# Fitting a nanobody to a DUF952 domain

How do you grip a surface where charged side chains sit right beside aromatic rings? Covering a ring rewards a hydrophobic partner, but covering a charge strips away its water, and something has to make up that cost. This is the problem posed by our target, a DUF952 domain-containing protein from the Terrabacteria group.

Target sequence: MSVATGPAADERVTYLHLVPEPVWRANQREEYFPEAFDREGFIHCTIGDAELIAAANRFYVEDPRSFLVLTLDPARITSPVTIEDPRSVFPHIFGPLNRDAVIGTRRMSRDAGGTFLSIEPAGPMEQ

Starting nanobody: QVQLQESGGGLVQAGGSLRLSCTYSGQTYSVKGMGWFRQAPGKERETVATIGVTTGITQYADAVKGRFTISRDNAKDTVYLEMNSLKPEDTAVYYCASSEWGDVEKHADNWGQGTQVTVSS

The predicted pose of the binder on its target:
Amino acid sequence: MSVATGPAADERVTYLHLVPEPVWRANQREEYFPEAFDREGFIHCTIGDAELIAAANRFYVEDPRSFLVLTLDPARITSPVTIEDPRSVFPHIFGPLNRDAVIGTRRMSRDAGGTFLSIEPAGPMEQ
Amino acid sequence: QVQLQESGGGLVQAGGSLRLSCTYSGQTYSVKGMGWFRQAPGKERETVATIGVTTGITQYADAVKGRFTISRDNAKDTVYLEMNSLKPEDTAVYYCASSEWGDVEKHADNWGQGTQVTVSS
Repeated sequence: MSVATGPAADERVTYLHLVPEPVWRANQREEYFPEAFDREGFIHCTIGDAELIAAANRFYVEDPRSFLVLTLDPARITSPVTIEDPRSVFPHIFGPLNRDAVIGTRRMSRDAGGTFLSIEPAGPMEQ
Repeated sequence: QVQLQESGGGLVQAGGSLRLSCTYSGQTYSVKGMGWFRQAPGKERETVATIGVTTGITQYADAVKGRFTISRDNAKDTVYLEMNSLKPEDTAVYYCASSEWGDVEKHADNWGQGTQVTVSS
């Protein structure tokens, strides 16, 4: 769970990661690897909901599964992180994601055609 | 926003070797994956080999494993395909492609113009 701080600081930045719900639910290990990790070697993240929704629509629209959004605390991520884009909104994690870096999950909503619409707020049962 | 230029194609005898190069330019920070694809006359374009630009992770089509090697030189923004033990079946136009996402086989964003490789028997 991220909390906005005062106007002078952005120290509570969280990273977001999109994962198919069946993949997340099947993974019970301390370390998480996305499905593409064997081929890509890194984990895709964004900073900000809008960036995640845009990436989802660009890259995942043809995947019919339900997706979850993992909220990550960057301070807890143990693998190296690099941000190379000029807007500094696409962190890449070069290694497994330790599960204790995940501080929340939210559900991604889609229309009937598969377009990703919004990230739903965390429910009362969130772990 | 990313431009690709292939070179190194040509005519070679069966059993011979050839090295293709692909130089990328423009917004090079966005290039996460690169690959070589080929298309023979009357056939669908198929993946030959892919490489992660940062990670160096490679994938090869079964038909070329052990004969072809993909490599990168990030200082020159260039990817190579070293082709050994060439067969007439390798005759095709070879294309370089790039991905802003990572796995170019799944998400190719930019394509080169292609370079002809002809393997004579």

Residues are numbered sequentially along each chain, with no antibody numbering scheme. Every structure and every change in binding here is a computed prediction, and none is a measurement. Each variant is built on the working design, the best so far, and compared with it.

## The CDR1 edge and the CDR3 loop

We begin in the nanobody's CDR1 with Tyr29Leu, which ranks lower. Tyrosine rests against the target's Asp85 and Pro86, whereas leucine finds no lasting partner. That lost contact may contribute to the drop.

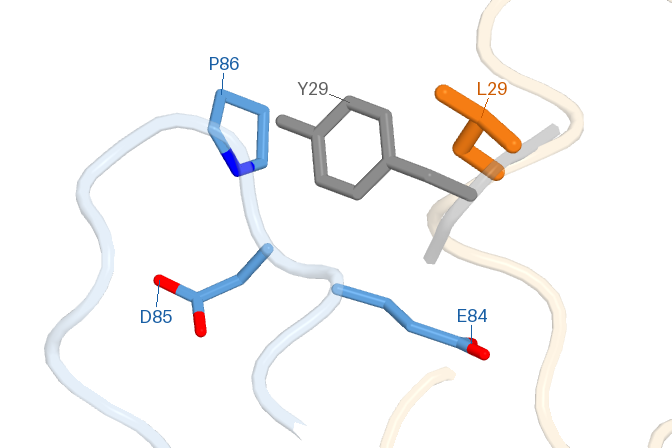
Tyr29Leu beside target Glu84, Asp85 and Pro86, with the old side chain gray, the new one orange and target residues blue. In every panel, a dashed line is a polar contact in that particular model; the text follows the consensus of the predictions, so the two can differ.

Gly102Ser, in CDR3, brings a large predicted loss. The glycine only grazes target Glu40 and Phe42, yet with serine the complex cannot be modelled reliably. Perhaps there is no room for a side chain, or the loop needs a backbone shape that glycine adopts most easily.

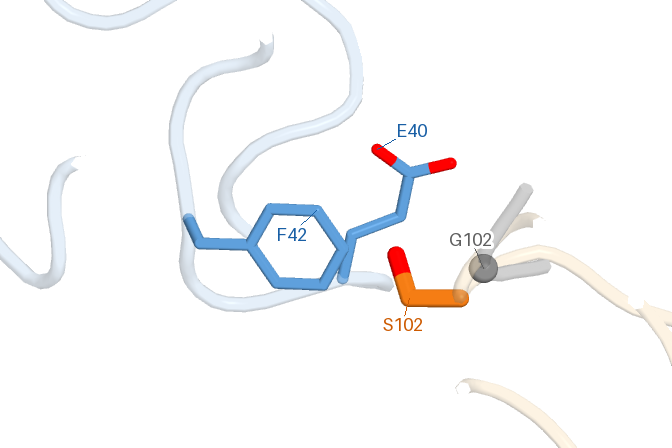
Gly102Ser, laid onto the earlier design's pose, near target Glu40 and Phe42.

Pairing Gln59Trp in CDR2 with Asp103Lys in CDR3 is computed to be strongly unfavorable. Both original residues touch target Arg39; Asp103 forms a salt bridge with it, and a backbone hydrogen bond to target Glu40. The variant has no trustworthy pose. Lysine facing arginine could be repulsive, but we cannot separate that from the added bulk of tryptophan.

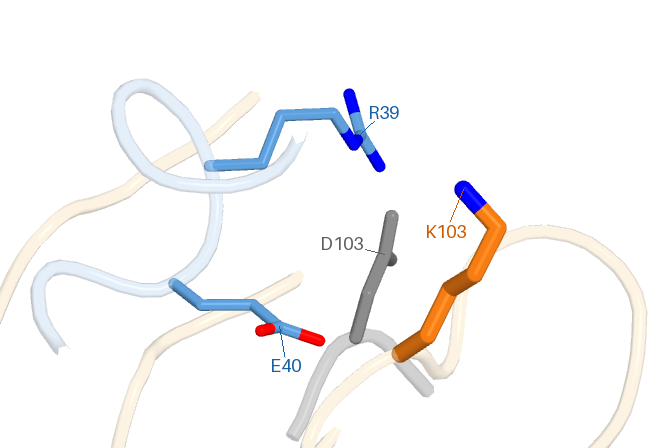
Asp103Lys, laid onto the earlier design's pose, near target Arg39 and Glu40.

Asp103Asn, on its own, ranks far lower. Asparagine keeps roughly the shape of aspartate but cannot form its salt bridge to Arg39, and the placement of the nanobody becomes uncertain. This suggests that the carboxylate itself matters.

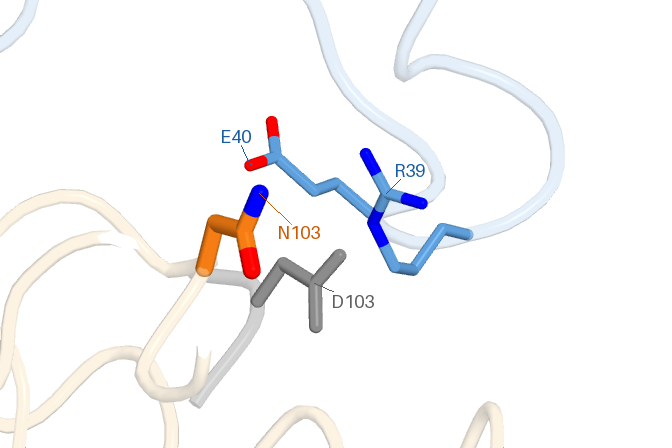
Asp103Asn with target Arg39 and Glu40.

## CDR2 and the neighboring loops

Gly52Ile with Thr54Ser, both in CDR2, gives a predicted gain. Gly52 has no persistent contact, whereas isoleucine reaches target Glu40 and Phe42. Serine sits against target Phe94, as threonine does. Elsewhere, the nanobody's Tyr29 leaves Asp85, its Trp101 loses a hydrogen bond to target His44, and Asp103 gives up its packing on Arg39 while keeping the salt bridge. Filling a gap beside Phe42 is a plausible explanation, though neither mutation is tested alone. Both enter the working design.

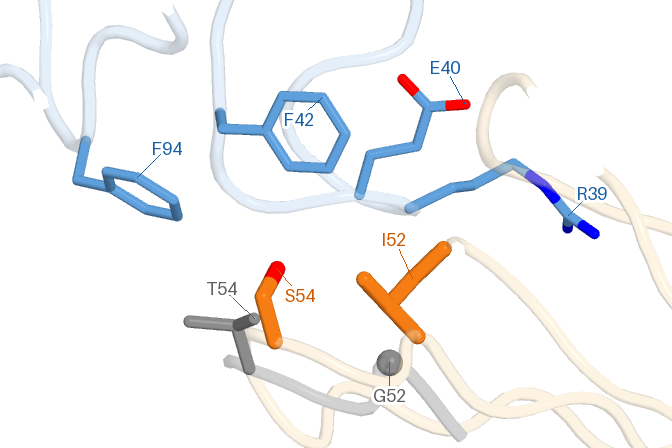
Gly52Ile and Thr54Ser among target Arg39, Glu40, Phe42 and Phe94.

Back in CDR1, Tyr29Phe ranks about level with this working design. Either ring lies against target Pro86, so the hydroxyl appears to add little. We keep tyrosine.

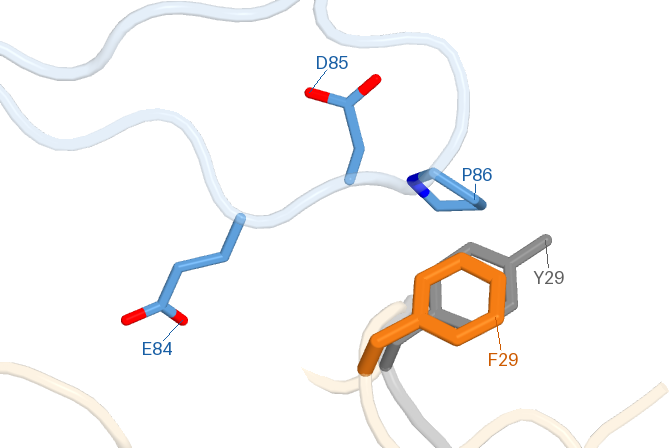
Tyr29Phe beside target Glu84, Asp85 and Pro86.

For the CDR3 pair Asp103Tyr and Glu105Gln, the predicted loss is large. Both acids form salt bridges with target Arg39. Tyr103 still touches and hydrogen bonds to that arginine, and keeps the backbone bond to Glu40, while Gln105 has no stable contact. Neutral groups seem a poor substitute for charge pairing here, although we cannot apportion the loss between the two.

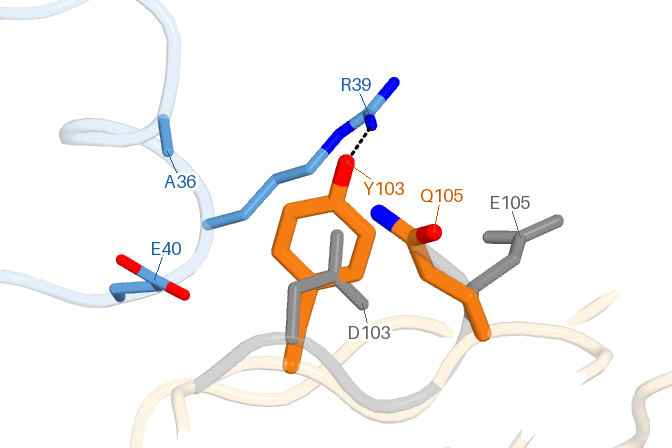
Asp103Tyr and Glu105Gln near target Ala36, Arg39 and Glu40.

Tyr29Lys leaves the ranking essentially unchanged and is not adopted. The contact with target Pro86 gives way to a light brush with Glu84. So this design can do without a ring here, and lost packing does not fully explain the leucine result, which comes from the starting design.

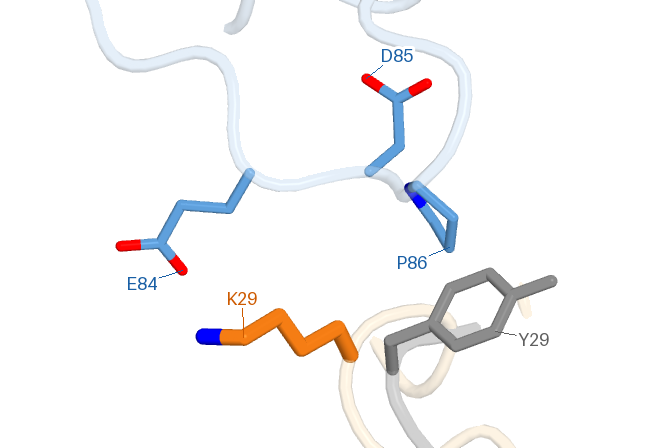
Tyr29Lys beside target Glu84, Asp85 and Pro86.

Thr55Tyr in CDR2, together with Asp103Glu, ranks far lower. Thr55 hydrogen bonds to the backbone of target Glu40 and nestles against Gly41 and Phe94; the variant yields no dependable pose. Tyrosine may be too large for that spot, or glutamate, despite keeping the charge, too long to meet Arg39 as aspartate does.

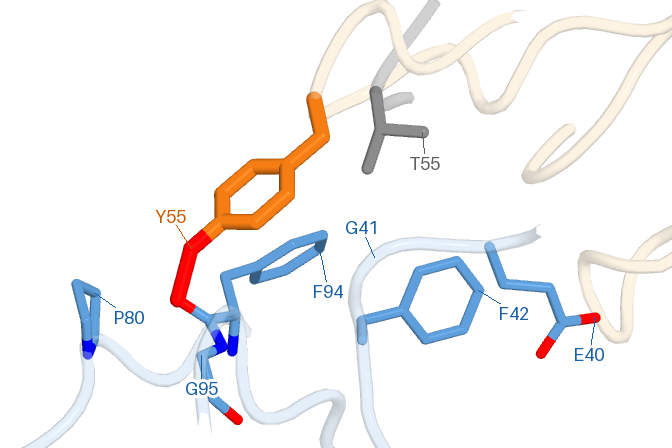
Thr55Tyr with target Glu40, Gly41, Phe42, Phe94 and nearby residues.

Ile52Glu is computed to be highly unfavorable. Isoleucine covers target Glu40 and Phe42, but glutamate loses the ring and puts negative charge next to Glu40. The nanobody's Asp103 also ends up close to that acid and loses its backbone bond to it. Trp101 gains hydrogen bonds to target His44, apparently too little to offset the crowding of like charges.

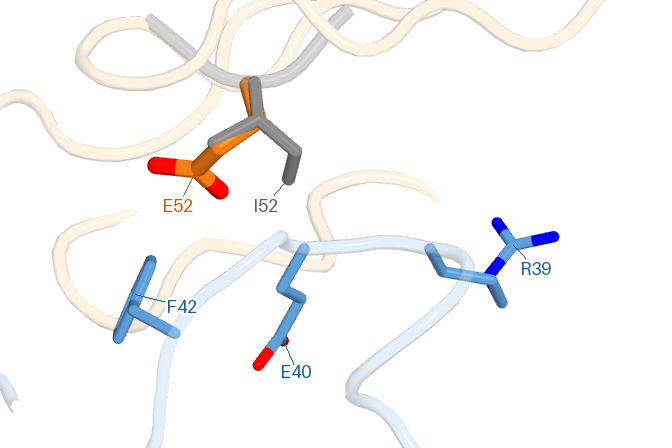
Ile52Glu among target Arg39, Glu40 and Phe42.

A large predicted loss follows from Tyr29Asp combined with Asp103Tyr. The originals contact target Pro86 and Arg39, respectively, and no convincing pose emerges for their replacements. Removing the charge at 103 could be enough, judging by asparagine, though a new acid near target Glu84 and Asp85 might also hurt.

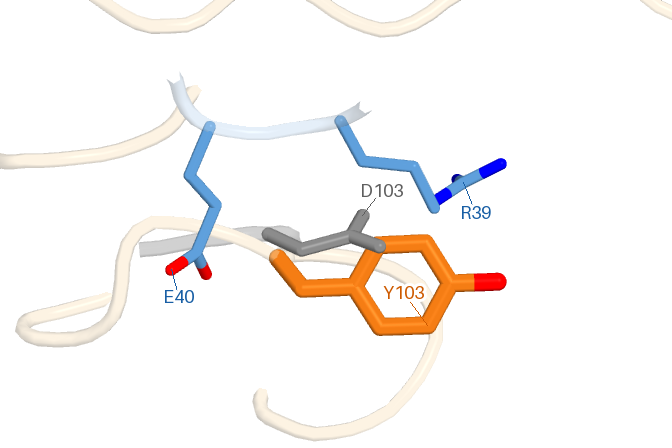
Asp103Tyr, laid onto the earlier design's pose, near target Arg39 and Glu40.

Ile52Val with Glu100Ser, in CDR3, is computed to be about neutral. Valine retains the contacts with target Glu40 and Phe42, and serine replaces a salt bridge to target Arg58 with a hydrogen bond. Unless the two effects cancel, both positions have some latitude. The working design keeps Ile52 and Glu100.

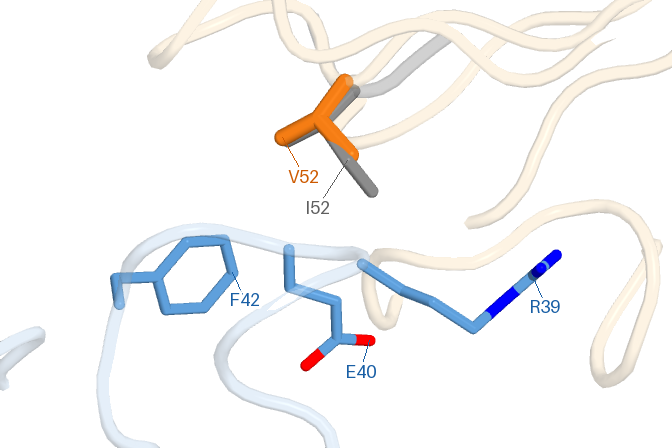
Ile52Val among target Arg39, Glu40 and Phe42.

## Around the target's His44 and Glu40

Trp101Met plus Asp103Tyr, both in CDR3, ranks far below the working design. Trp101 lies against target His44, Ala55, Phe59 and Tyr60, and hydrogen bonds to Tyr60. The variant cannot be placed with confidence. Methionine lacks the broad ring and its hydrogen bond donor, but the Asp103 salt bridge is removed too, so the cause is unresolved.

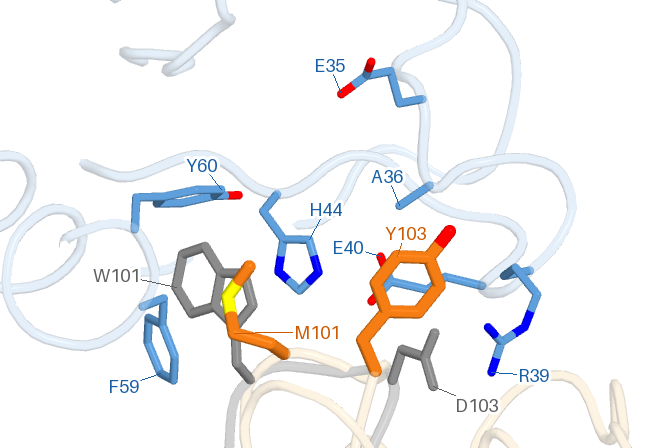
Trp101Met and Asp103Tyr with target Arg39, Glu40, His44, Phe59 and Tyr60.

In CDR2, Ile57Glu produces a large predicted loss. Isoleucine leans on target Arg39, and you might expect an acid to suit that partner, yet no reliable pose is found. Possibly the hydrophobic contact with the arginine's stem matters, or another negative charge is unwelcome so near target Asp38 and Glu40.

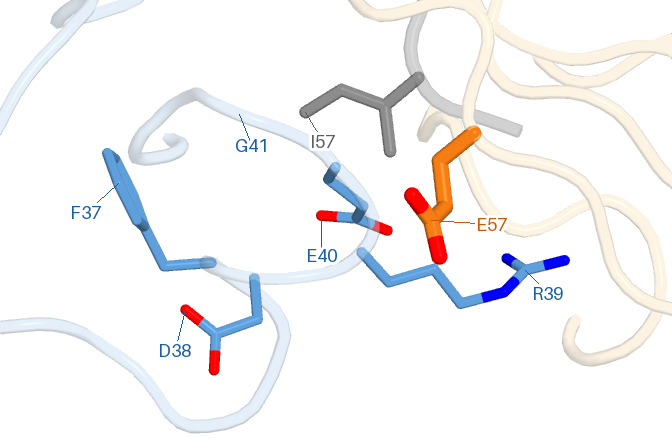
Ile57Glu beside target Asp38, Arg39, Glu40 and their neighbors.

Lys32Glu, a charge reversal in CDR1, ranks higher. Lysine has a salt bridge to target Glu84 in the starting design, but in the working design it merely rests against His92. Glutamate keeps that contact, adds Phe42, and hydrogen bonds to both His44 and His92. The nanobody's Tyr29 also regains Asp85, and its Ile57 reaches Glu40. A carboxylate accepting hydrogen bonds from the histidines is the likely benefit, and Glu32 joins the working design.

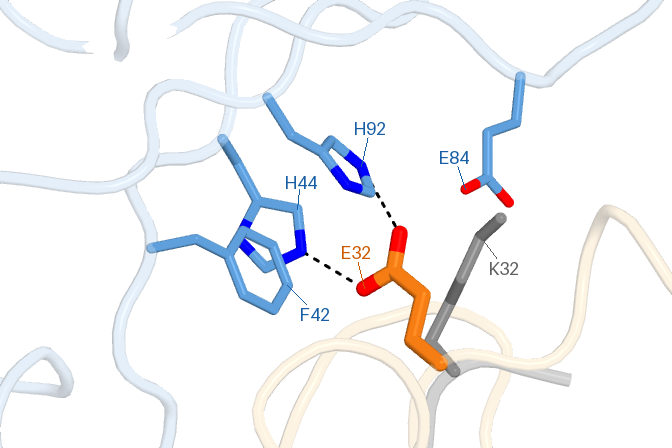
Lys32Glu among target Phe42, His44, Glu84 and His92.

Glu32Tyr is computed to be markedly unfavorable. Tyrosine still touches target Phe42 and His92, but the hydrogen bonds to the histidines disappear, and the nanobody's Trp101 loses a contact with target Phe90. As with lysine, packing alone seems to offer less than the polar pairing does.

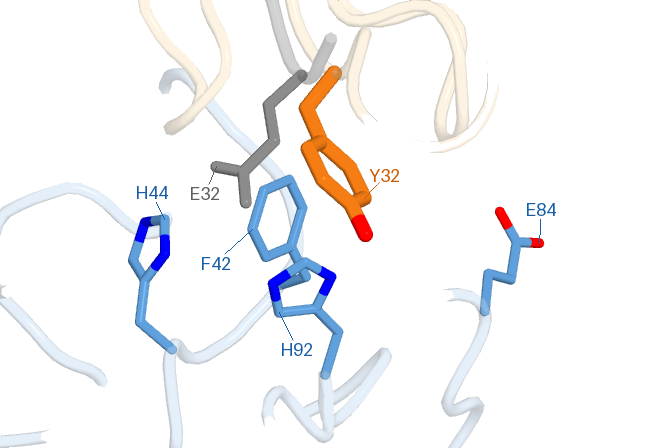
Glu32Tyr among target Phe42, His44, Glu84 and His92.

With Trp101Lys, the ranking falls far lower. Tryptophan here spans target His44, Ala55, Phe59, Tyr60 and Phe90, and with lysine the binding pose is undetermined. This single mutation suggests that a slender, charged chain cannot stand in for the indole in a largely aromatic pocket.

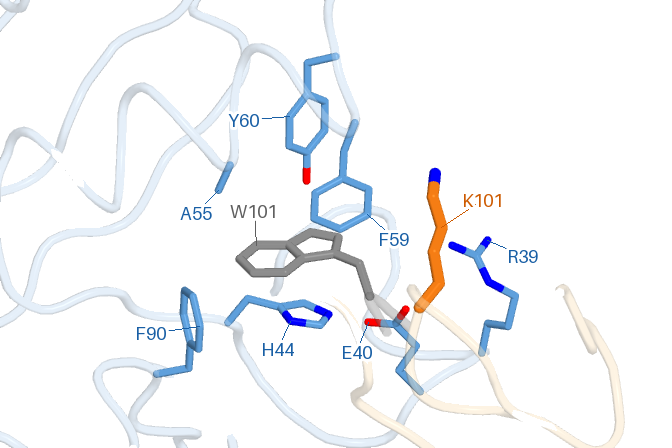
Trp101Lys with target His44, Ala55, Phe59, Tyr60 and Phe90.

## What this surface asks of a binder

The best design carries Lys32Glu, Gly52Ile and Thr54Ser. It ranks far higher than the starting nanobody, and its interface is predicted with confidence.

Final nanobody: QVQLQESGGGLVQAGGSLRLSCTYSGQTYSVEGMGWFRQAPGKERETVATIIVSTGITQYADAVKGRFTISRDNAKDTVYLEMNSLKPEDTAVYYCASSEWGDVEKHADNWGQGTQVTVSS

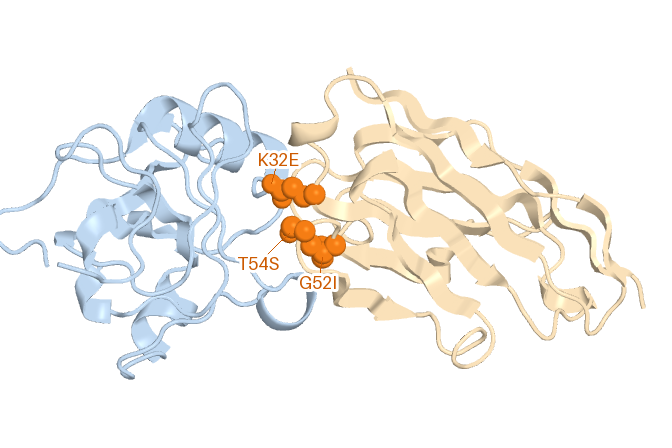
The final complex, with the target pale blue, the nanobody pale orange and side chains that differ from the start as orange spheres.

The predictions favor a CDR3 with Trp101 in the aromatic pocket, glycine at 102, and Asp103 paired with target Arg39, which Glu105 also engages. They favor glutamate at 32, facing target His44 and His92, and a branched hydrophobic residue at 52, against Phe42. Ile57 is preferred to an acid, and the small Ser54 and Thr55 sit against target Phe94, though neither is tested alone. Position 29 accepts phenylalanine or lysine, and the salt bridge from position 100 to target Arg58 may be dispensable.

The modelled results warn against removing the charge at 103, adding a side chain at 102, putting lysine in the aromatic pocket, or placing acids at 52 and 57, near target Glu40. An acid is predicted to help where it meets a suitable partner, as at the histidines, while the surface around Glu40 and Phe42 appears to prefer a hydrophobic cover.